Interviewer: How does a small protein grip a surface where greasy side chains, charged groups and exposed backbone lie side by side, each needing a different partner? That is the problem posed by our target, a maleylpyruvate isomerase family mycothiol-dependent enzyme from an Acidimicrobiia bacterium.

The target sequence: MEPGEYLSALRADGTAVLEAGRKGLHPDVPSTPGWTVRDVIAHLGQVHREKAHIVRESLLDEPPGRPEAPSDDELLEWFADGLHDLIGALSVADPHTKVHTWHDPDQSVGFWIRRMAHETLIHRVDAELGHGSHGPVDPILAADGVDEILDVFMSGHPPWAEVNRSSVVVELRCEGKSWRLRLLSWSGTSPRSGRAFEDEAGFEFERDDAEPNAVIRGSGDAMNLFLWGRGSADGLTVEGHPSVLLYLRDLAAESTG

The starting 63-residue minibinder: MNLKDFDPDDPEDRAEFELFFGEPAHAKRQARIALIRERNLDGLVGWLRLDAAYDPSLVDRAD

Designer: The structures and binding outcomes here are all predictions, with no measurements behind them. Each variant is compared with the baseline, the best design so far. Substitutions are always in the binder, and residues numbered above 63 are always the target's.

Interviewer: P24A replaces a helix 2 proline that has no lasting contact with the target. Is it predicted to enhance affinity, reduce it or be neutral?

Designer: To enhance it, so P24A enters the baseline. Ala24 makes no lasting contact either. Alanine may suit the helix better, since proline lacks a backbone amide hydrogen.

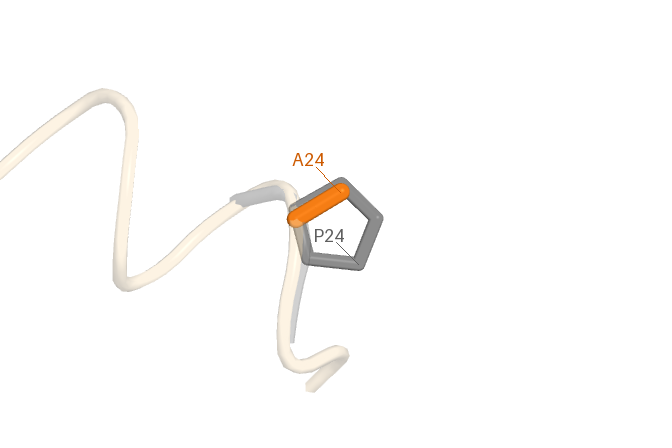
The P24A site, with the old side chain gray and the new one orange; target residues, blue in close-ups, are too distant to appear. The close-ups each come from a single predicted structure, whose polar contacts are dashed; the text counts only contacts that most of the models share.

Interviewer: Loop residue Lys4 hydrogen-bonds with the target's Ser167, Pro212 and Asn213 and rests against Glu211. Is predicted binding impaired by K4F?

Designer: No, it's preserved, and the baseline stays. Phe4 pairs its backbone with Asn213 and lies against Ala214, Glu239 and Gly240, while the binder's Leu3 leaves Pro212 and Glu239 for Asn213. The loop seems to exchange comparable contacts.

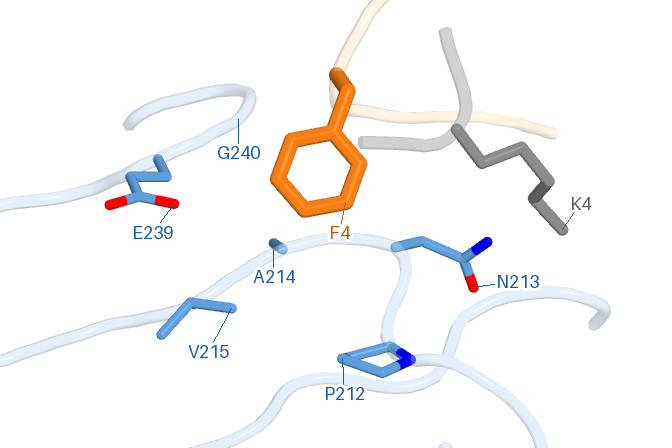
K4F, with the old binder overlaid on the new pose, beside target residues Pro212 to Val215, Glu239 and Gly240.

Interviewer: Leu48, in helix 3, has no persistent partner on the target. Does L48A make the modelled binder stickier?

Designer: Yes, it is predicted to be stickier, and L48A is carried forward. Ala48 has no persistent partner either, so contacts don't explain the gain.

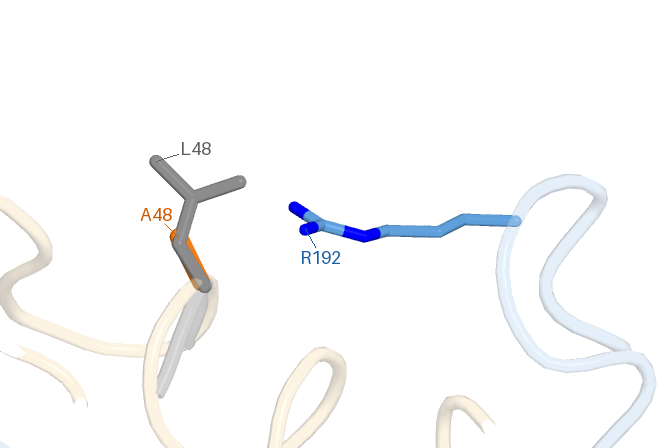
L48A near the target's Arg192.

Interviewer: In the same helix, Ala52 just grazes the target's Arg192. Would the A52M variant be expected to outcompete the baseline?

Designer: No, it is predicted to lose, so Ala52 stays. Met52 does settle against Arg192, but perhaps that contact cannot repay the cost of confining a long, flexible side chain.

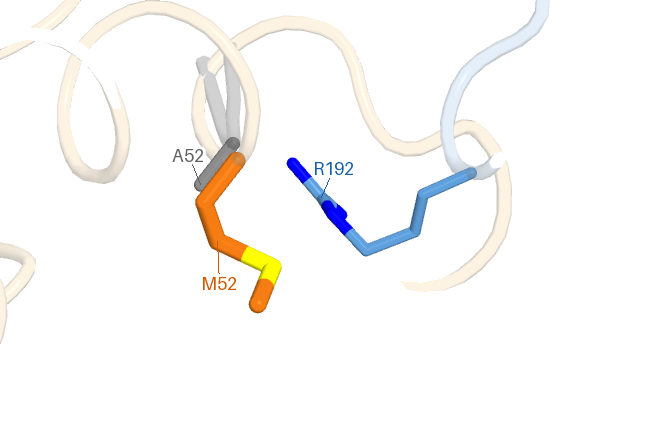
A52M beside the target's Arg192.

Interviewer: Leu50, also in helix 3, nestles against the target's Trp186, Phe197 and Glu200. How would you classify L50I?

Designer: Neutral for predicted affinity, so Leu50 remains. Ile50 keeps both aromatic partners and touches Glu254 instead of Glu200. Either aliphatic shape appears able to cover those rings.

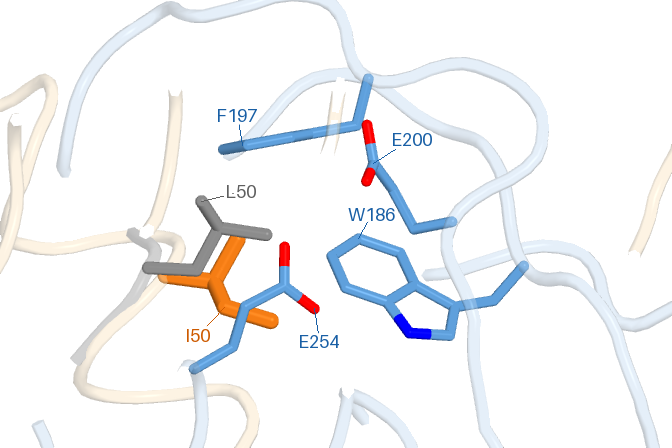
L50I among target residues Trp186, Phe197, Glu200 and Glu254.

Interviewer: Its neighbour Arg49 leans on the target's Thr256. Does R49Y impair computed binding?

Designer: Yes, it does, and Arg49 stays. Tyr49 touches Ser255, Thr256 and Gly257 and hydrogen-bonds to the Thr256 backbone. However, the binder's Ile36 loses Glu254 and its Arg37 loses Gly257, so accommodating the ring may cost more than it brings.

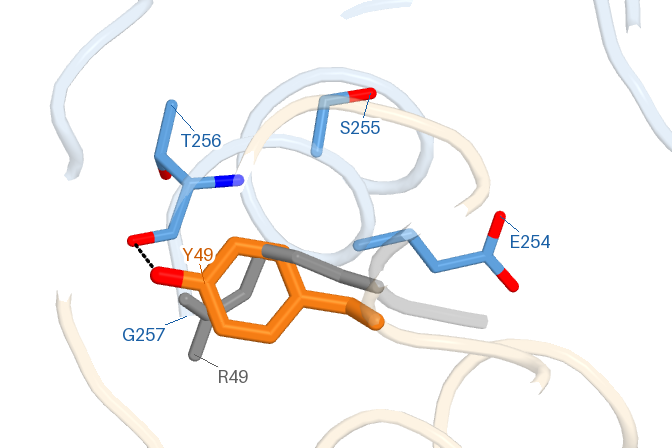
R49Y alongside target residues Glu254 to Gly257.

Interviewer: Phe21, in helix 1, sits among the target's Val168, Leu183, Ser243, Val244 and Tyr247. Is F21Q predicted to make the binder stickier?

Designer: No, far less sticky, and it is dropped. The variant cannot be placed reliably on the target, so its contacts are unknown. Polar glutamine is probably a poor replacement for a ring in this largely hydrophobic pocket.

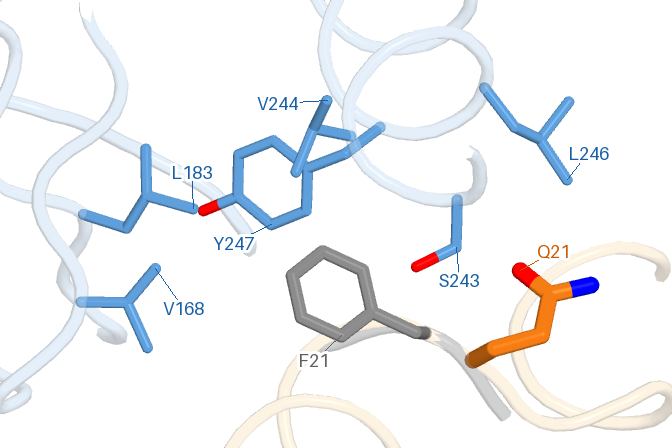
F21Q with target residues including Val168, Leu183, Val244 and Tyr247.

Interviewer: R32S and V59A come together. Arg32, in helix 2, forms a salt bridge with the target's Glu200 but lies near the positive Arg195. Val59, in helix 4, has no regular target contact. Would this variant be expected to outcompete the baseline?

Designer: Yes, plausibly it would, and both substitutions are kept. Ser32 only brushes Glu254, and Ala59 has no regular partner. The binder's Arg29 gains contact with Glu254, while its Arg37 lets go of Gly257. Relief of charge repulsion may outweigh the lost salt bridge, but neither substitution can be credited alone.

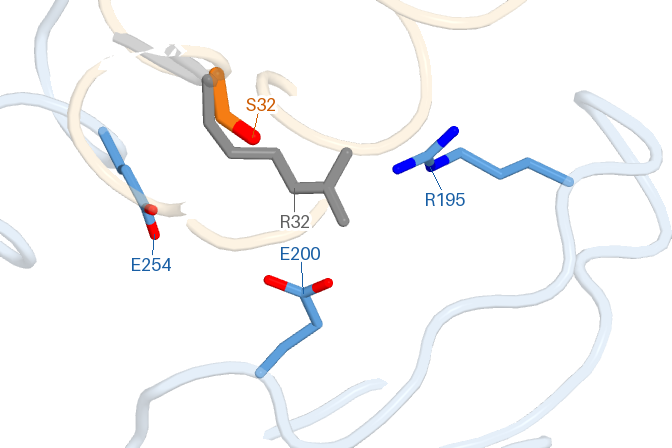
R32S with the target's Arg195, Glu200 and Glu254.

Interviewer: Gly46, in the loop before helix 3, makes a backbone-to-backbone hydrogen bond with the target's Ser255. Which class does G46E fall into?

Designer: Strongly affinity-reducing in the prediction, so Gly46 stays. Glu46 holds no stable contact and the binder shifts. Its Val45 leaves Trp102 and Phe153, and its Arg29 loses a salt bridge with Asp250. The close backbone approach probably depends on glycine's small size or flexibility.

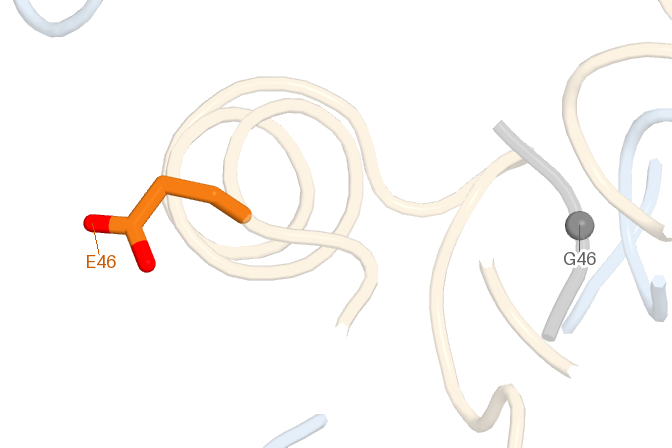
G46E, with the old binder overlaid on the new pose and no target residue near enough to draw.

Interviewer: Back to the binder's Lys4, with its hydrogen bonds to Ser167, Pro212 and Asn213. Is modelled binding impaired by K4L?

Designer: No, it's preserved, leaving the baseline unchanged. Leu4 touches Asn213 and pairs with its backbone, as phenylalanine does. That suggests the main chain matters more here than the side chain.

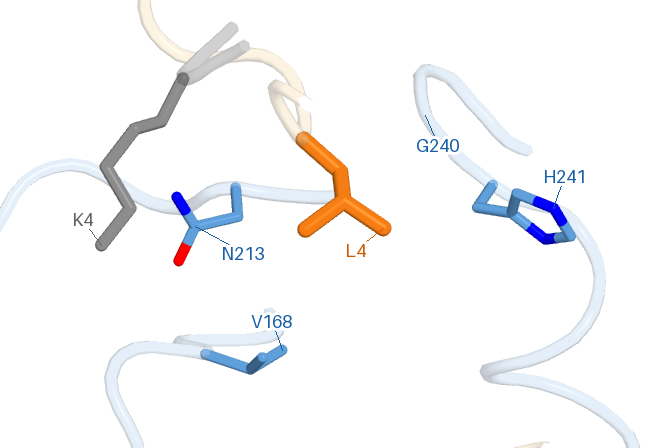
K4L, with the old binder overlaid on the new pose, near target residues Val168, Asn213, Gly240 and His241.

Interviewer: L50R puts a charge where the binder's leucine meets Trp186, Phe197 and Glu200. Is that expected to be stickier?

Designer: No, less sticky, so Leu50 remains. Arg50 keeps Trp186, forms salt bridges with Glu200 and Glu254, and hydrogen-bonds to the Ala201 backbone. But it loses Phe197, which both leucine and isoleucine cover. The new bonds may not repay that loss and the cost of stripping water from the charges.

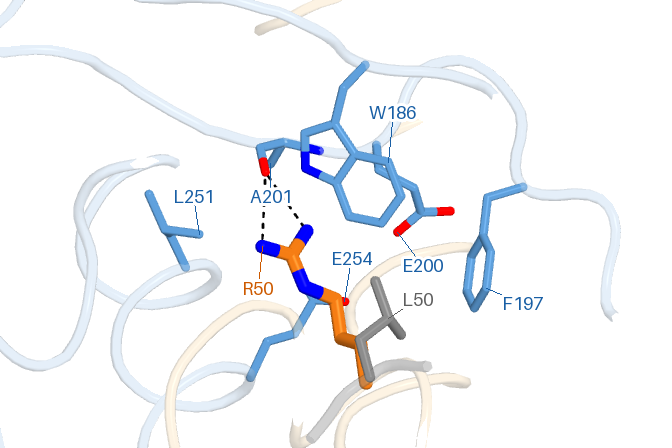
L50R among target residues including Trp186, Phe197, Glu200 and Glu254.

Interviewer: Glu16, in helix 1, hydrogen-bonds to the side chain and backbone of the target's Ser167, while loop residue Asp42 skims Arg66. Would E16V with D42A be predicted to outcompete the baseline?

Designer: Plausibly not; they look evenly matched, and neither substitution is adopted. Val16 just reaches Val168, and Ala42 has no lasting contact. The Ser167 bonds seem dispensable, although the two changes could offset each other.

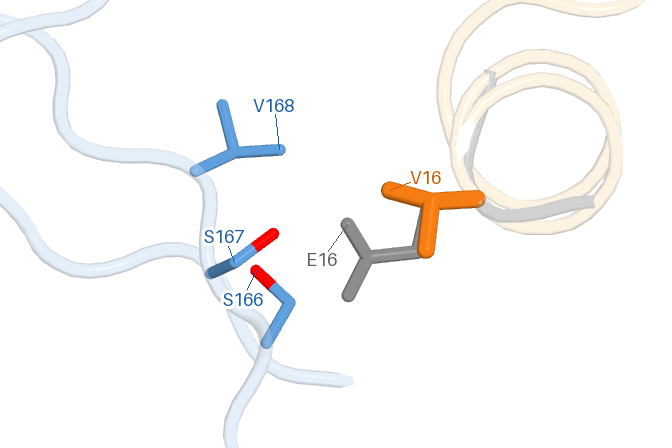
E16V beside the target's Ser166, Ser167 and Val168.

Interviewer: The binder's Arg49 now lies against Thr256 and Gly257. How would you classify R49Q?

Designer: Neutral for computed affinity, so Arg49 stays. Gln49 hydrogen-bonds to the Glu254 backbone, and the binder's Arg37 regains Gly257. Positive charge seems unnecessary here, and a flexible polar chain may fit more easily than tyrosine's ring.

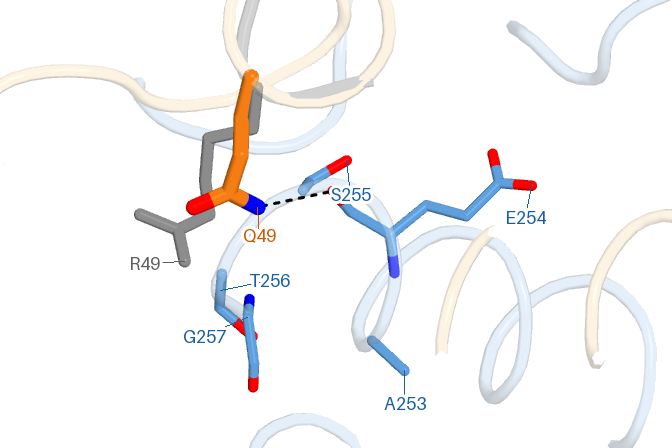
R49Q alongside target residues Ala253 to Gly257.

Interviewer: Phe20, in helix 1, touches the target's Ser166, Leu183, Leu184 and Tyr247. Does F20L impair predicted binding?

Designer: No, it's preserved, and the baseline keeps Phe20. Leu20 meets Ser166, Val168 and Tyr247, and the binder's Phe17 picks up Ser243. A smaller hydrophobic side chain apparently suffices.

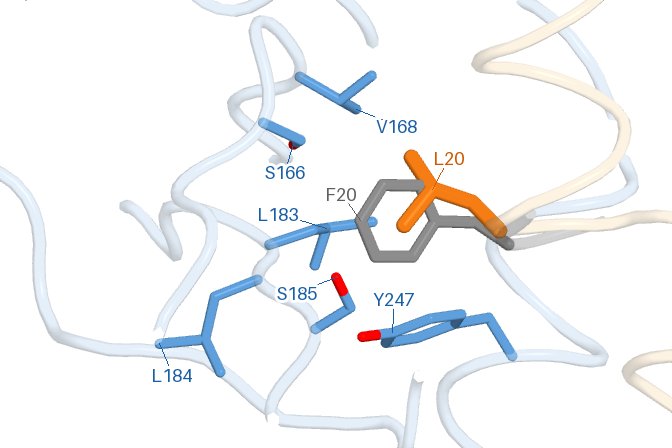
F20L with target residues including Ser166, Val168, Leu183 and Tyr247.

Interviewer: Ile33, in helix 2, presses on the target's Asp250, Ala253 and Glu254, and the binder's Asp42 still skims Arg66. Do I33L and D42T together make the modelled binder stickier?

Designer: No, it is predicted to be less sticky, and both are dropped. Leu33 keeps Ala253 and Glu254 but loses Asp250, while Thr42 has no regular partner. Isoleucine's branching may fit this target helix better, but threonine could also be responsible.

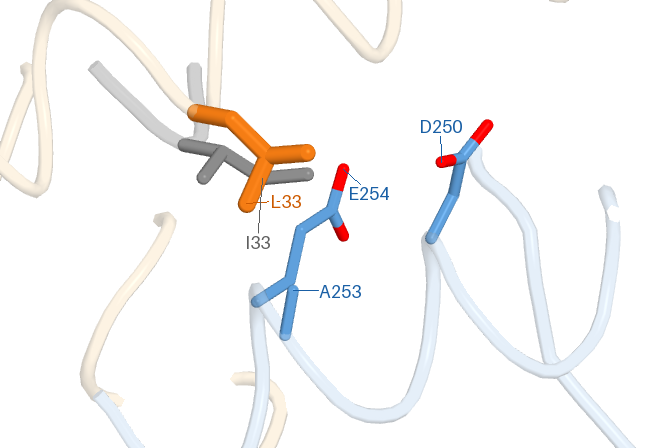
I33L facing the target's Asp250, Ala253 and Glu254.

Interviewer: Take F21Y with R49H. The binder's Phe21 contacts Leu183, Ser243, Val244 and Tyr247, and its Arg49 contacts Thr256 and Gly257. Would you expect this variant to outcompete the baseline?

Designer: No, it is predicted to lose, so the baseline stands. The binder shifts, with Tyr21 lying against Leu246 and Tyr247 and hydrogen-bonding to Asp250. His49 only grazes Glu254 through Gly257. The hydroxyl may draw the ring out of its hydrophobic pocket, though its effect cannot be separated from histidine's.

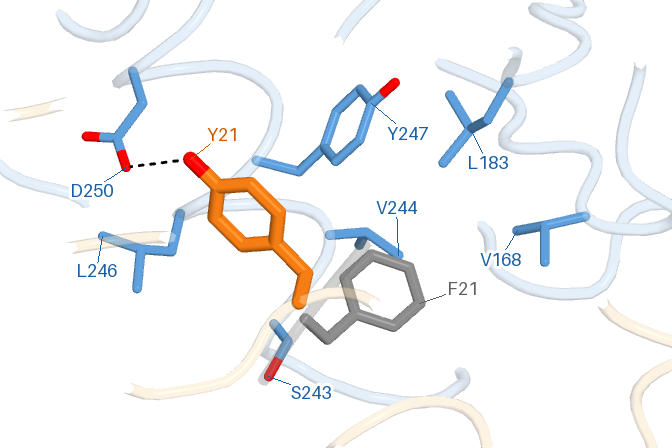
F21Y with target residues including Leu183, Val244, Leu246, Tyr247 and Asp250.

Interviewer: Trp47, in helix 3, lies along the target's His157, Pro158 and Pro159 and hydrogen-bonds to the His157 backbone. What class is W47I?

Designer: Predicted to be strongly affinity-reducing, so Trp47 stays. Ile47 touches Pro158, Trp160 and Trp186 but lacks the hydrogen bond. The binder's Asp51 also loses Arg192 and Phe197, and its Asp55 loses a salt bridge with Arg192. Tryptophan's broad face and ring NH probably help seat this whole helix.

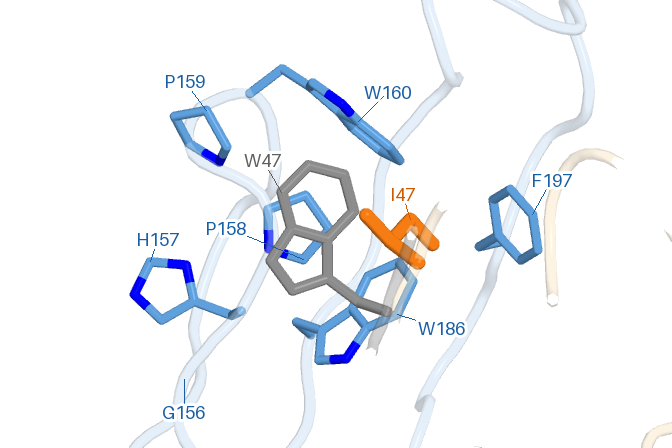
W47I with target residues including His157, Pro158, Pro159, Trp160 and Trp186.

Interviewer: Which design comes out best overall?

Designer: The one carrying P24A, R32S, L48A and V59A. It is predicted to bind far better than the start, with a confidently modelled interface.

Its sequence: MNLKDFDPDDPEDRAEFELFFGEAAHAKRQASIALIRERNLDGLVGWARLDAAYDPSLADRAD

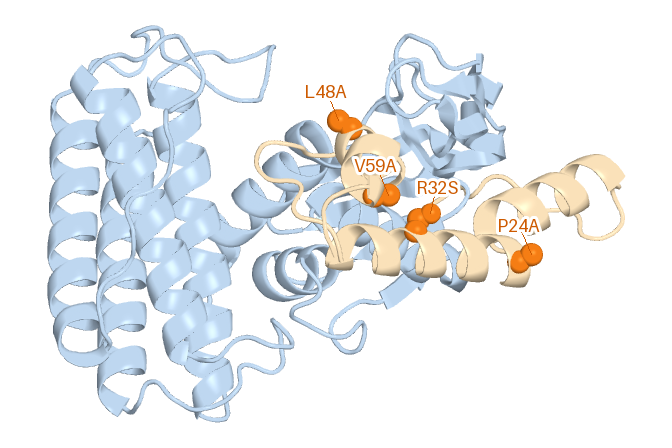
The whole final complex, with the target pale blue, the binder pale orange and the side chains that differ from the start as orange spheres.

Interviewer: So what does this target want from a binder?

Designer: The predictions most strongly favor three binder residues: Phe21 in the hydrophobic pocket around Leu183, Val244 and Tyr247, Gly46 against the Ser255 backbone, and Trp47 along the His157 loop. They also favor leucine or isoleucine at 50, covering Trp186 and Phe197. Position 20 accepts phenylalanine or leucine, 49 accepts arginine or glutamine, and 4 tolerates quite different side chains. Ile33 may be worth keeping, though the evidence comes from a paired change.

They disfavor glutamine and possibly tyrosine at 21, glutamate at 46, isoleucine at 47, tyrosine at 49, arginine at 50 and methionine at 52, even where those add contacts. The predicted gains all come with alanine or serine at positions with little target contact or mixed charge surroundings. The favored binder keeps its anchors and carries small side chains at those other sites.